The target was translation initiation factor 5A from Methanococcus vannielii: MAGTKPGDLGQVKVGQYVVIDGIACRVMDTAHSKPGKHGGAKVRMVAVGIFEPVKKEYVGPAGSRIDIPLIDKRKGQVLALMGDQVQIMDMESFETLEIPMPEDVEGIESGAEVEYFEAMDRYKITRVIGK

The starting design was a 63-residue minibinder: SEKERLEREFREAHARGDQAAFERVFLRARPLMGFTGPPGPDFDVEDWTVSDVNNFLALLRAA

Structure prediction before any mutation:
């Protein structure tokens, strides 16, 4: 899948990211178990979608593959508020992007500096880092 | 209730940037969500945003 790399389910930690059912998610908890002396270790996890808060549960062998989304953390300056969208300028590339207005980030206004990230061609403003 | 107390403690620890308290409350909440045993010695919640906290607490409330 584009914008991902292969990962090891048994190495995924709480707070890291995984792709489940084609959805980029952040891992909220994991549990490892051994079903018996002769059975391989299992990993059970619960994760929530980054861009839509969809709950995902996943279970598999500890040595099995899971895809890891490539996360690109960037800084931008807010140019304009456009209703349910925020127009920003990336501070390295100077590219202008329109990103959904986050519901739980305070302080977004013209001139504010924000951290945002890109994963699998989706974008999210995560916090205000300055003005 | 215990879930309500944990939720309040979790939000307060996160808001003040107290990572050690945040992690202790996380560890207390896990069994209520059906995650018994340790999550492993390394977990990466240092950069959780308010959105991440809200998502975790939604899972706790549903459990």
């Amino acid at each position: 899948m584009a914008g991902t790399k292969p990962g090891d389910l048994g190495q995924v930690k709480v707070g890291q990211y995984v792709v489940i059912d084609g959805i980029a998610c952040r891992v909220m908890d994991t549990a490892h178990s051994k079903p018996g002396k002769h059975g391989g270790a299992k990993v059970r996890m619960v994760a929530v979608g980054i861009f839509e808060p969809v709950k995902k549960e996943y279970v598999g062998p500890a040595g099995s593959r899971i895809d890891i989304p490539l996360i690109d953390k960037r800084k931008g300056q807010v140019l304009a508020l456009m209703g349910d969208q925020v127009q920003i300028m990336d501070m390295e590339s100077f590219e202008t992007l329109e990103i959904p207005m986050p519901e739980d980030v305070e302080g977004i206004e013209s001139g504010a500096e924000v951290e945002y990230f890109e994963a699998m061609d989706r974008y999210k403003i995560t916090r205000v880092i300055g003005k | 209730s215990e879930k309500e107390r944990l939720e309040r403690e979790f939000r307060e620890a996160h808001a003040r940037g107290d990572q050690a308290a945040f992690e202790r409350v996380f560890l207390r909440a896990r069994p209520l969500m059906g995650f018994t045993g340790p999550p492993g010695p390394d977990f990466d919640v240092e950069d959780w945003t308010v959105s991440d906290v809200n998502n975790f607490l939604a899972l706790l409330r549903a459990a």

The site lay mostly on the target's strands, where the hydrophobic Met28, Val46 and Val48 sat among the charged Arg26, Asp29, Arg44 and Lys55, with Lys13 and Val14 on a flanking loop. The binder met it with its second helix, its third helix and the long loop between them.

All structures and outcomes here were computed, with each change judged from a predicted interface and nothing measured. Every round altered the current lead, the best binder up to that point, beginning with the starting design.

The first round made p.Asn55Gln in the third helix, where asparagine packed against the target's Val48. The variant scored below the starting design. Glutamine still reached Val48, so the contacts did not explain the loss, though its extra methylene may have fitted the space less well.

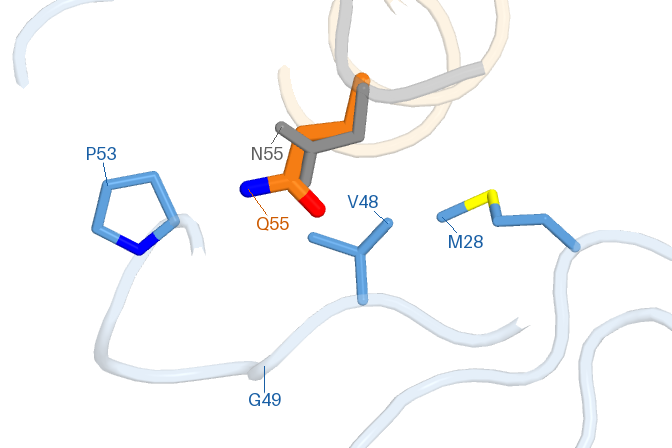
Binder p.Asn55Gln near target Met28, Val48, Gly49 and Pro53, with the old side chain gray, the new one orange and target residues blue. Only one of the repeated predictions is pictured each time, with dashes for its possible hydrogen bonds; a bond that most other predictions lack is treated as absent in the text.

Next came p.Phe26Trp + p.Arg30Tyr in the second helix. Phe26 had rested on target Val14, while Arg30 formed a salt bridge with target Asp29 and a hydrogen bond to the backbone of Thr30. The predicted loss was large, and the binder could no longer be placed with confidence. Either the added bulk or the missing positive charge could have been responsible.

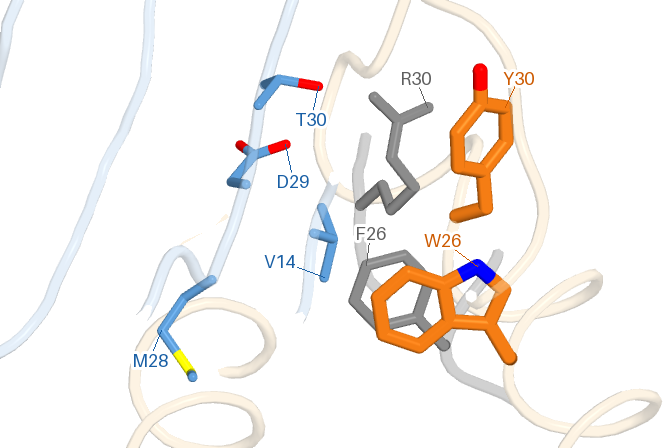
Binder p.Phe26Trp + p.Arg30Tyr beside target Val14, Met28, Asp29 and Thr30.

With p.Asn55Val, the asparagine against target Val48 became a branched hydrophobic residue. This scored far below the current lead and left no reliable binding geometry. A hydrophobic neighbor evidently did not guarantee a good fit for valine, which branches close to the backbone and lacks asparagine's amide.

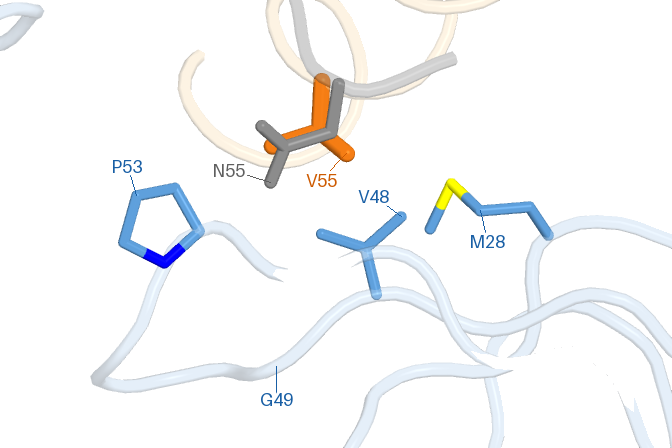
Binder p.Asn55Val with target Met28, Val48, Gly49 and Pro53.

The substitution p.Asp52Ser changed a third-helix aspartate that lay against target Arg26 and formed a salt bridge with it. It was expected to reduce affinity sharply. No dependable pose emerged, probably because the short, neutral serine could not replace a carboxylate paired with arginine.

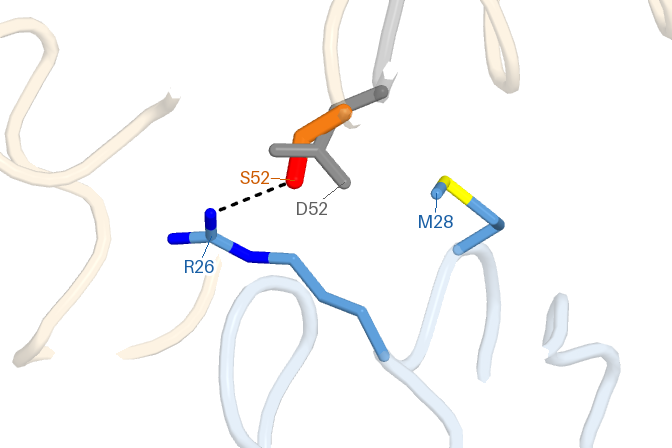
Binder p.Asp52Ser next to target Arg26 and Met28.

One helical turn along, p.Phe56Tyr added a hydroxyl to the ring that packed on target Met28. The modelled interface improved, and this variant became the current lead. Tyrosine kept the Met28 contact, and the backbone of binder Met33 gained a hydrogen bond to target Arg44. The hydroxyl had no evident partner of its own, leaving the reason for the gain uncertain.

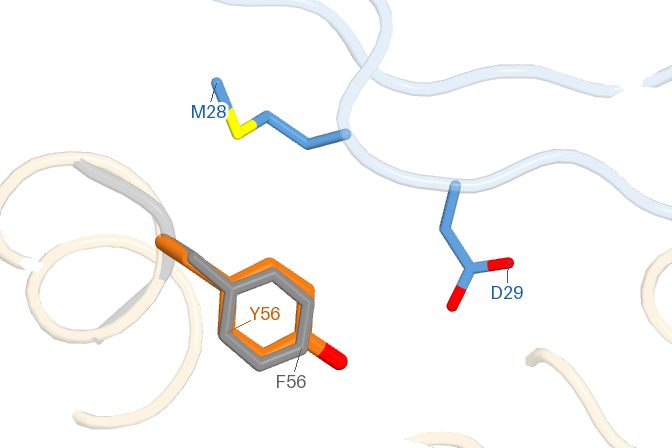
Binder p.Phe56Tyr alongside target Met28 and Asp29.

The following round combined p.Phe35Arg + p.Asp47Ala in the long loop. Phe35 had spread across target Asp29, Thr30, Ala31, Arg44, Met45 and Val46, and Asp47 had made a salt bridge with target Arg26. The pair scored about level with the current lead and was set aside. In a shifted pose, Arg35 touched target Ala31 and took over the Asp29 salt bridge and Thr30 backbone bond from binder Arg30. Ala47 bonded to target Arg26 through its backbone, and binder residues 40 to 42 gained contacts at target Val14 and Gln16. These new interactions may have offset those lost.

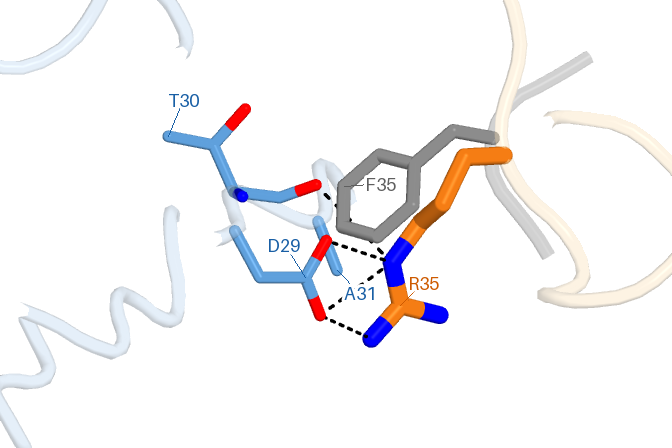
Binder p.Phe35Arg at target Asp29, Thr30 and Ala31, with the old binder laid onto the new pose.

In p.Phe35Ala + p.Ser51Tyr, the same broadly packed phenylalanine was changed along with a third-helix serine that hydrogen-bonded to target Asp104 and Lys124. There was no clear predicted change, so the lead stayed. Ala35 only grazed target Asp29 and Thr30, whereas Tyr51 packed on target Ile50, Asp104 and Lys124 and bonded to the backbone of Gly49 and Glu52. Tyrosine may have compensated for the missing ring, or that ring may have mattered less than its footprint suggested.

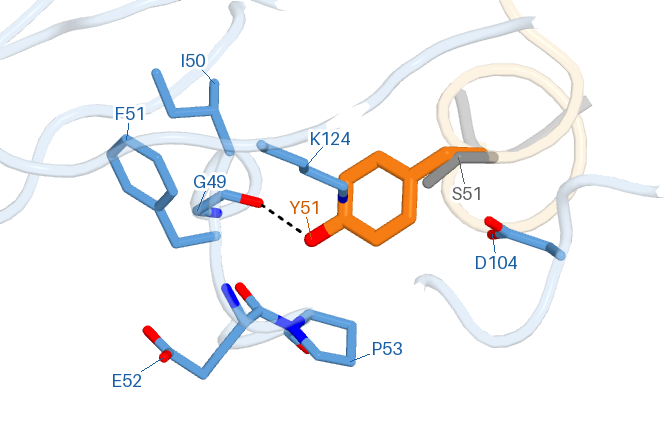
Binder p.Ser51Tyr among target Gly49, Ile50, Phe51, Glu52, Pro53, Asp104 and Lys124.

Then p.Leu59Ala shortened a third-helix leucine nestled among target Met28, Val46, Val48 and Lys55. The modelled interface deteriorated badly, and its arrangement became uncertain. A lone methyl group was probably too small to cover this hydrophobic patch.

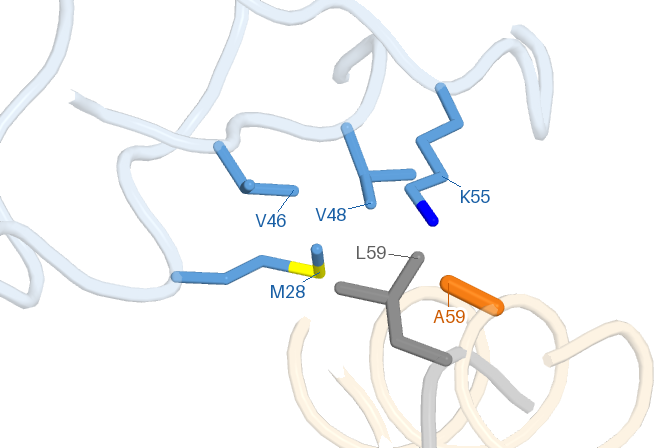
Binder p.Leu59Ala facing target Met28, Val46, Val48 and Lys55.

Back in the second helix, p.Phe26Tyr altered a ring that now touched target Val14 and Asp29. Predicted affinity was essentially unchanged, and the substitution was not kept. Tyr26 hydrogen-bonded to target Asp29 and the backbone of Met28 but gave up the Val14 packing, apparently an even trade. The bond from binder Met33 to target Arg44 also vanished at no net cost.

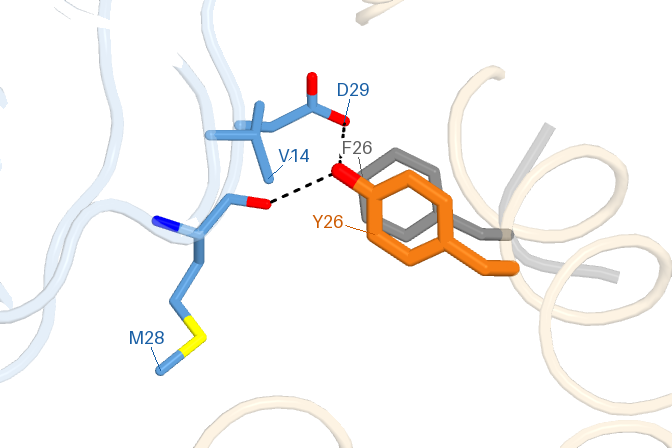
Binder p.Phe26Tyr near target Val14, Met28 and Asp29.

The pair p.Phe26Met + p.Asp47Tyr replaced both that ring and the loop aspartate paired with target Arg26. A large predicted loss followed, with no trustworthy pose. Because alanine at position 47 had been tolerated in another pair, the lost charge alone seemed an incomplete explanation. Tyrosine's bulk or the missing ring at position 26 might have contributed, but the two could not be separated.

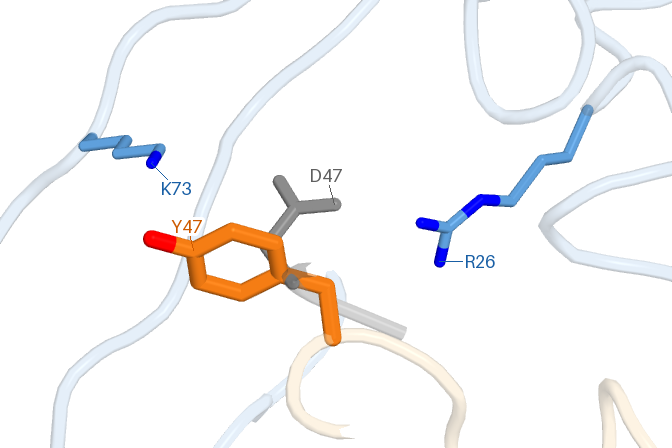
Binder p.Asp47Tyr beside target Arg26 and Lys73.

On its own, p.Phe35Arg again replaced the ring lying across the target's Asp29 to Ala31 and Arg44 to Val46. It scored about the same as the current lead, which was retained. The pose shifted once more, and Arg35 took binder Arg30's place at target Asp29 and Thr30. Binder Gly40 and Pro41 reached target Val14 and Gln16, and binder Glu46 formed a salt bridge with target Arg127. Comparison with the earlier pair suggested that Asp47 added little once Arg35 was present.

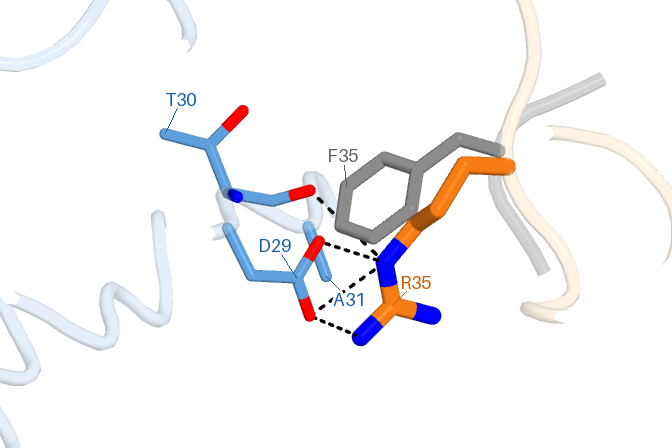
Binder p.Phe35Arg with target Asp29, Thr30 and Ala31, the old binder superposed on the new pose.

With p.Asp52His, an imidazole replaced the carboxylate that engaged target Arg26. The variant fell far below the current lead, and the binder found no convincing placement. Small serine and larger histidine had now fared alike, which pointed to the negative charge as the likely requirement.

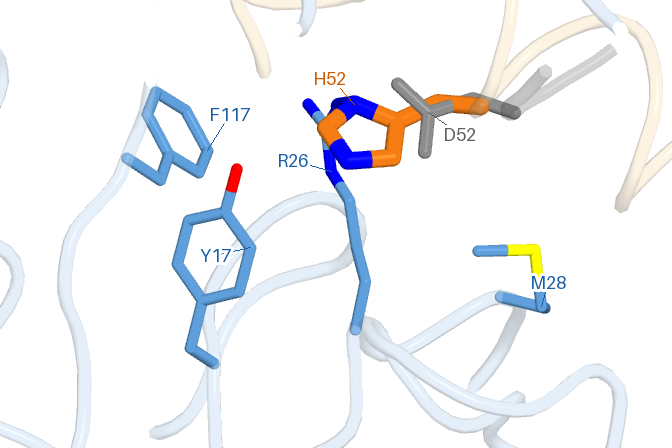
Binder p.Asp52His with target Tyr17, Arg26, Met28 and Phe117.

Next was p.Asp44Tyr + p.Leu59Val. The loop's Asp44 only brushed target Val14 and Gly15, while Leu59 occupied the patch around target Met28 and Val48. Together they were expected to reduce affinity. Tyr44 made no lasting contact, Val59 retained only target Val46, and binder Asp47 exchanged its salt bridge to target Arg26 for a backbone bond. Thinner packing at position 59 would agree with the alanine result, although Tyr44 could have shared the blame.

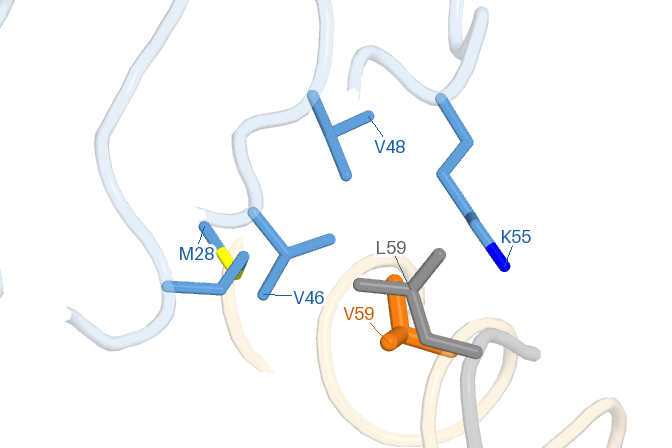
Binder p.Leu59Val opposite target Met28, Val46, Val48 and Lys55.

In p.Phe35Tyr + p.Tyr56Phe, the broadly packed loop ring gained a hydroxyl and the ring on target Met28 lost one. The result was a predicted loss. Phe56 still touched Met28, but Tyr35 packed only on target Asp29 and Val46. Binder Met33 and Gly34 lost their bonds to target Arg44, and binder Leu59 left Val46, despite new loop contacts at target Val14 to Gln16. Undoing the earlier gain at position 56 might have explained the drop, so Tyr35 could not be judged alone.

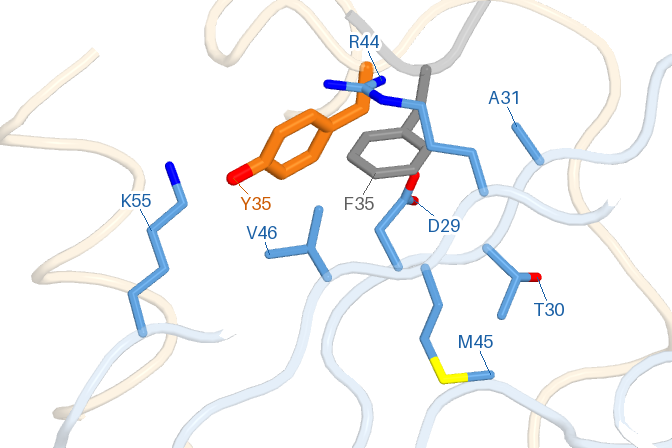
Binder p.Phe35Tyr over target Asp29, Thr30, Ala31, Arg44, Met45, Val46 and Lys55.

The loop substitution p.Trp48Tyr changed an indole that, in the current lead, packed on target Met28. It brought a predicted gain and was carried forward with Tyr56. Tyr48 lay against target Gly15 and Arg26 instead. Binder Asp47 added a backbone bond to Arg26, binder Pro39 reached target His32, and the bond from binder Met33 to target Arg44 disappeared. The smaller ring may have settled more easily beside the arginine while still offering a flat packing surface.

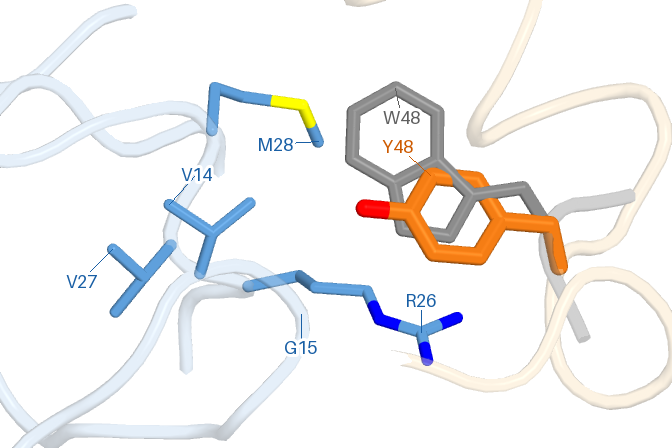
Binder p.Trp48Tyr among target Val14, Gly15, Arg26, Val27 and Met28.

Made alone, p.Arg30Tyr removed the arginine that held target Asp29 and the Thr30 backbone. The modelled interface deteriorated severely. The pose moved, and Tyr30 merely skimmed target Val14, Met28 and Asp29. Binder Gly34 lost its bond to target Arg44, and binder Phe35 slipped off Thr30 and Ala31. Unlike the Arg35 variants, this one had no replacement arginine for Asp29, which probably explained the difference.

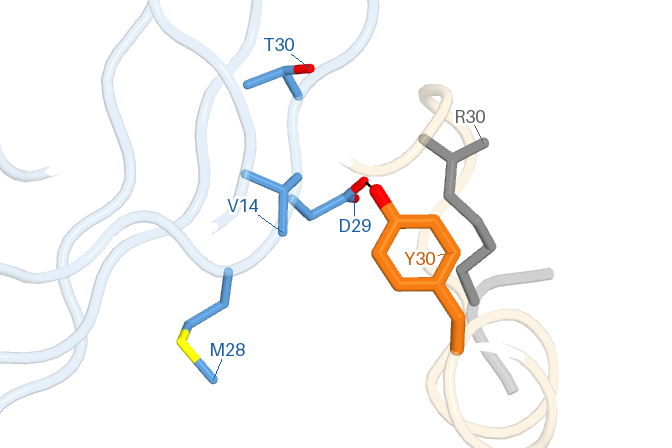
Binder p.Arg30Tyr near target Val14, Met28, Asp29 and Thr30.

The combination p.Tyr48Asn + p.Asn55Tyr exchanged the residue types of the ring on target Gly15 and Arg26 and the amide on target Val48. It scored far below the current lead. Asn48 hardly reached Arg26, while Tyr55 packed on target Arg26, Met28, Val48 and Ile50 and bonded to Lys124. The pose shifted, pulling binder Phe26 off target Val14 and costing binder Arg30 its Asp29 packing and Thr30 bond. Either substitution might have caused this, but Tyr55's broad contacts did not make for a better design.

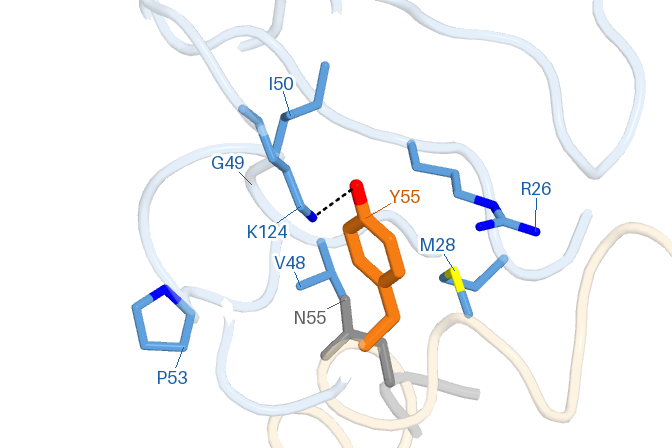
Binder p.Asn55Tyr with target Arg26, Met28, Val48, Gly49, Ile50, Pro53 and Lys124.

With p.Gly40Asp + p.Pro41Ile, two loop residues that had no steady contact with the target were replaced. The pair was expected to enhance affinity and became the current lead. Asp40 packed on target Lys13 and made a backbone-to-backbone hydrogen bond with Val14, while Ile41 touched both only lightly. Binder Asp42 gained its own backbone bond to Val14, along with packing and a hydrogen bond at target Gln16, and binder Pro39 left target His32. Replacing flexible glycine and constrained proline may have let the loop line up along the target's backbone, though neither substitution could be credited alone.

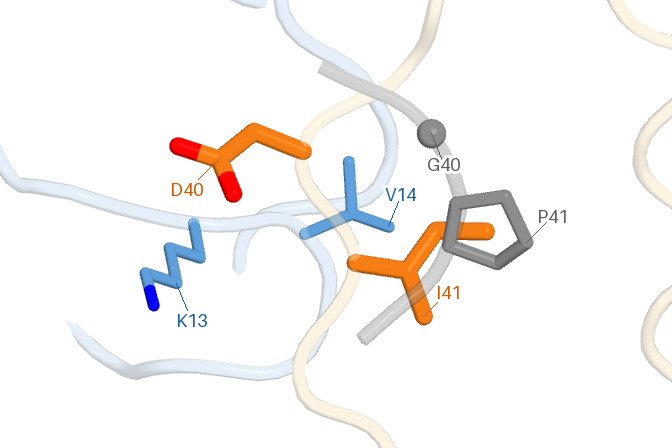
Binder p.Gly40Asp + p.Pro41Ile beside target Lys13 and Val14.

The best design overall carried p.Gly40Asp + p.Pro41Ile + p.Trp48Tyr + p.Phe56Tyr. It scored far above the starting design, with a confidently predicted interface.

Its sequence was: SEKERLEREFREAHARGDQAAFERVFLRARPLMGFTGPPDIDFDVEDYTVSDVNNYLALLRAA

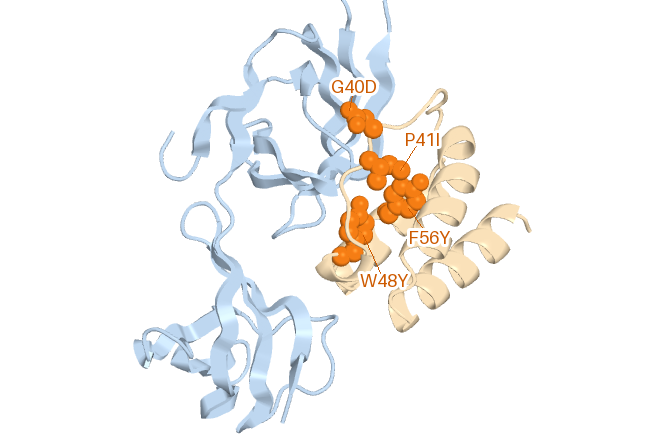
The whole final complex, with the target pale blue, the binder pale orange and side chains that differ from the start shown as orange spheres.

The predictions favored a binder that covered the target's hydrophobic patch and matched the charges beside it. Binder position 59 did best with leucine on target Met28, Val46 and Val48, and position 56 with tyrosine on Met28. Position 52 called for a negative charge against target Arg26. Target Asp29 was best met by an arginine, supplied from binder position 30 or, in a shifted pose, position 35. Position 55 preferred its compact asparagine to every alternative tried.

In the binder's loop, the predictions favored tyrosine at position 48 against target Gly15 and Arg26, and the Asp40 and Ile41 pair, with backbone bonds from the loop to target Val14. Position 26 accepted phenylalanine or tyrosine, and position 35 was more forgiving than its broad packing implied. The changes to avoid, by these predictions, were shrinking Leu59, neutralizing Asp52, replacing Asn55, removing Arg30 without another arginine to take its place, and adding bulky rings whose new contacts came at the expense of the existing pose.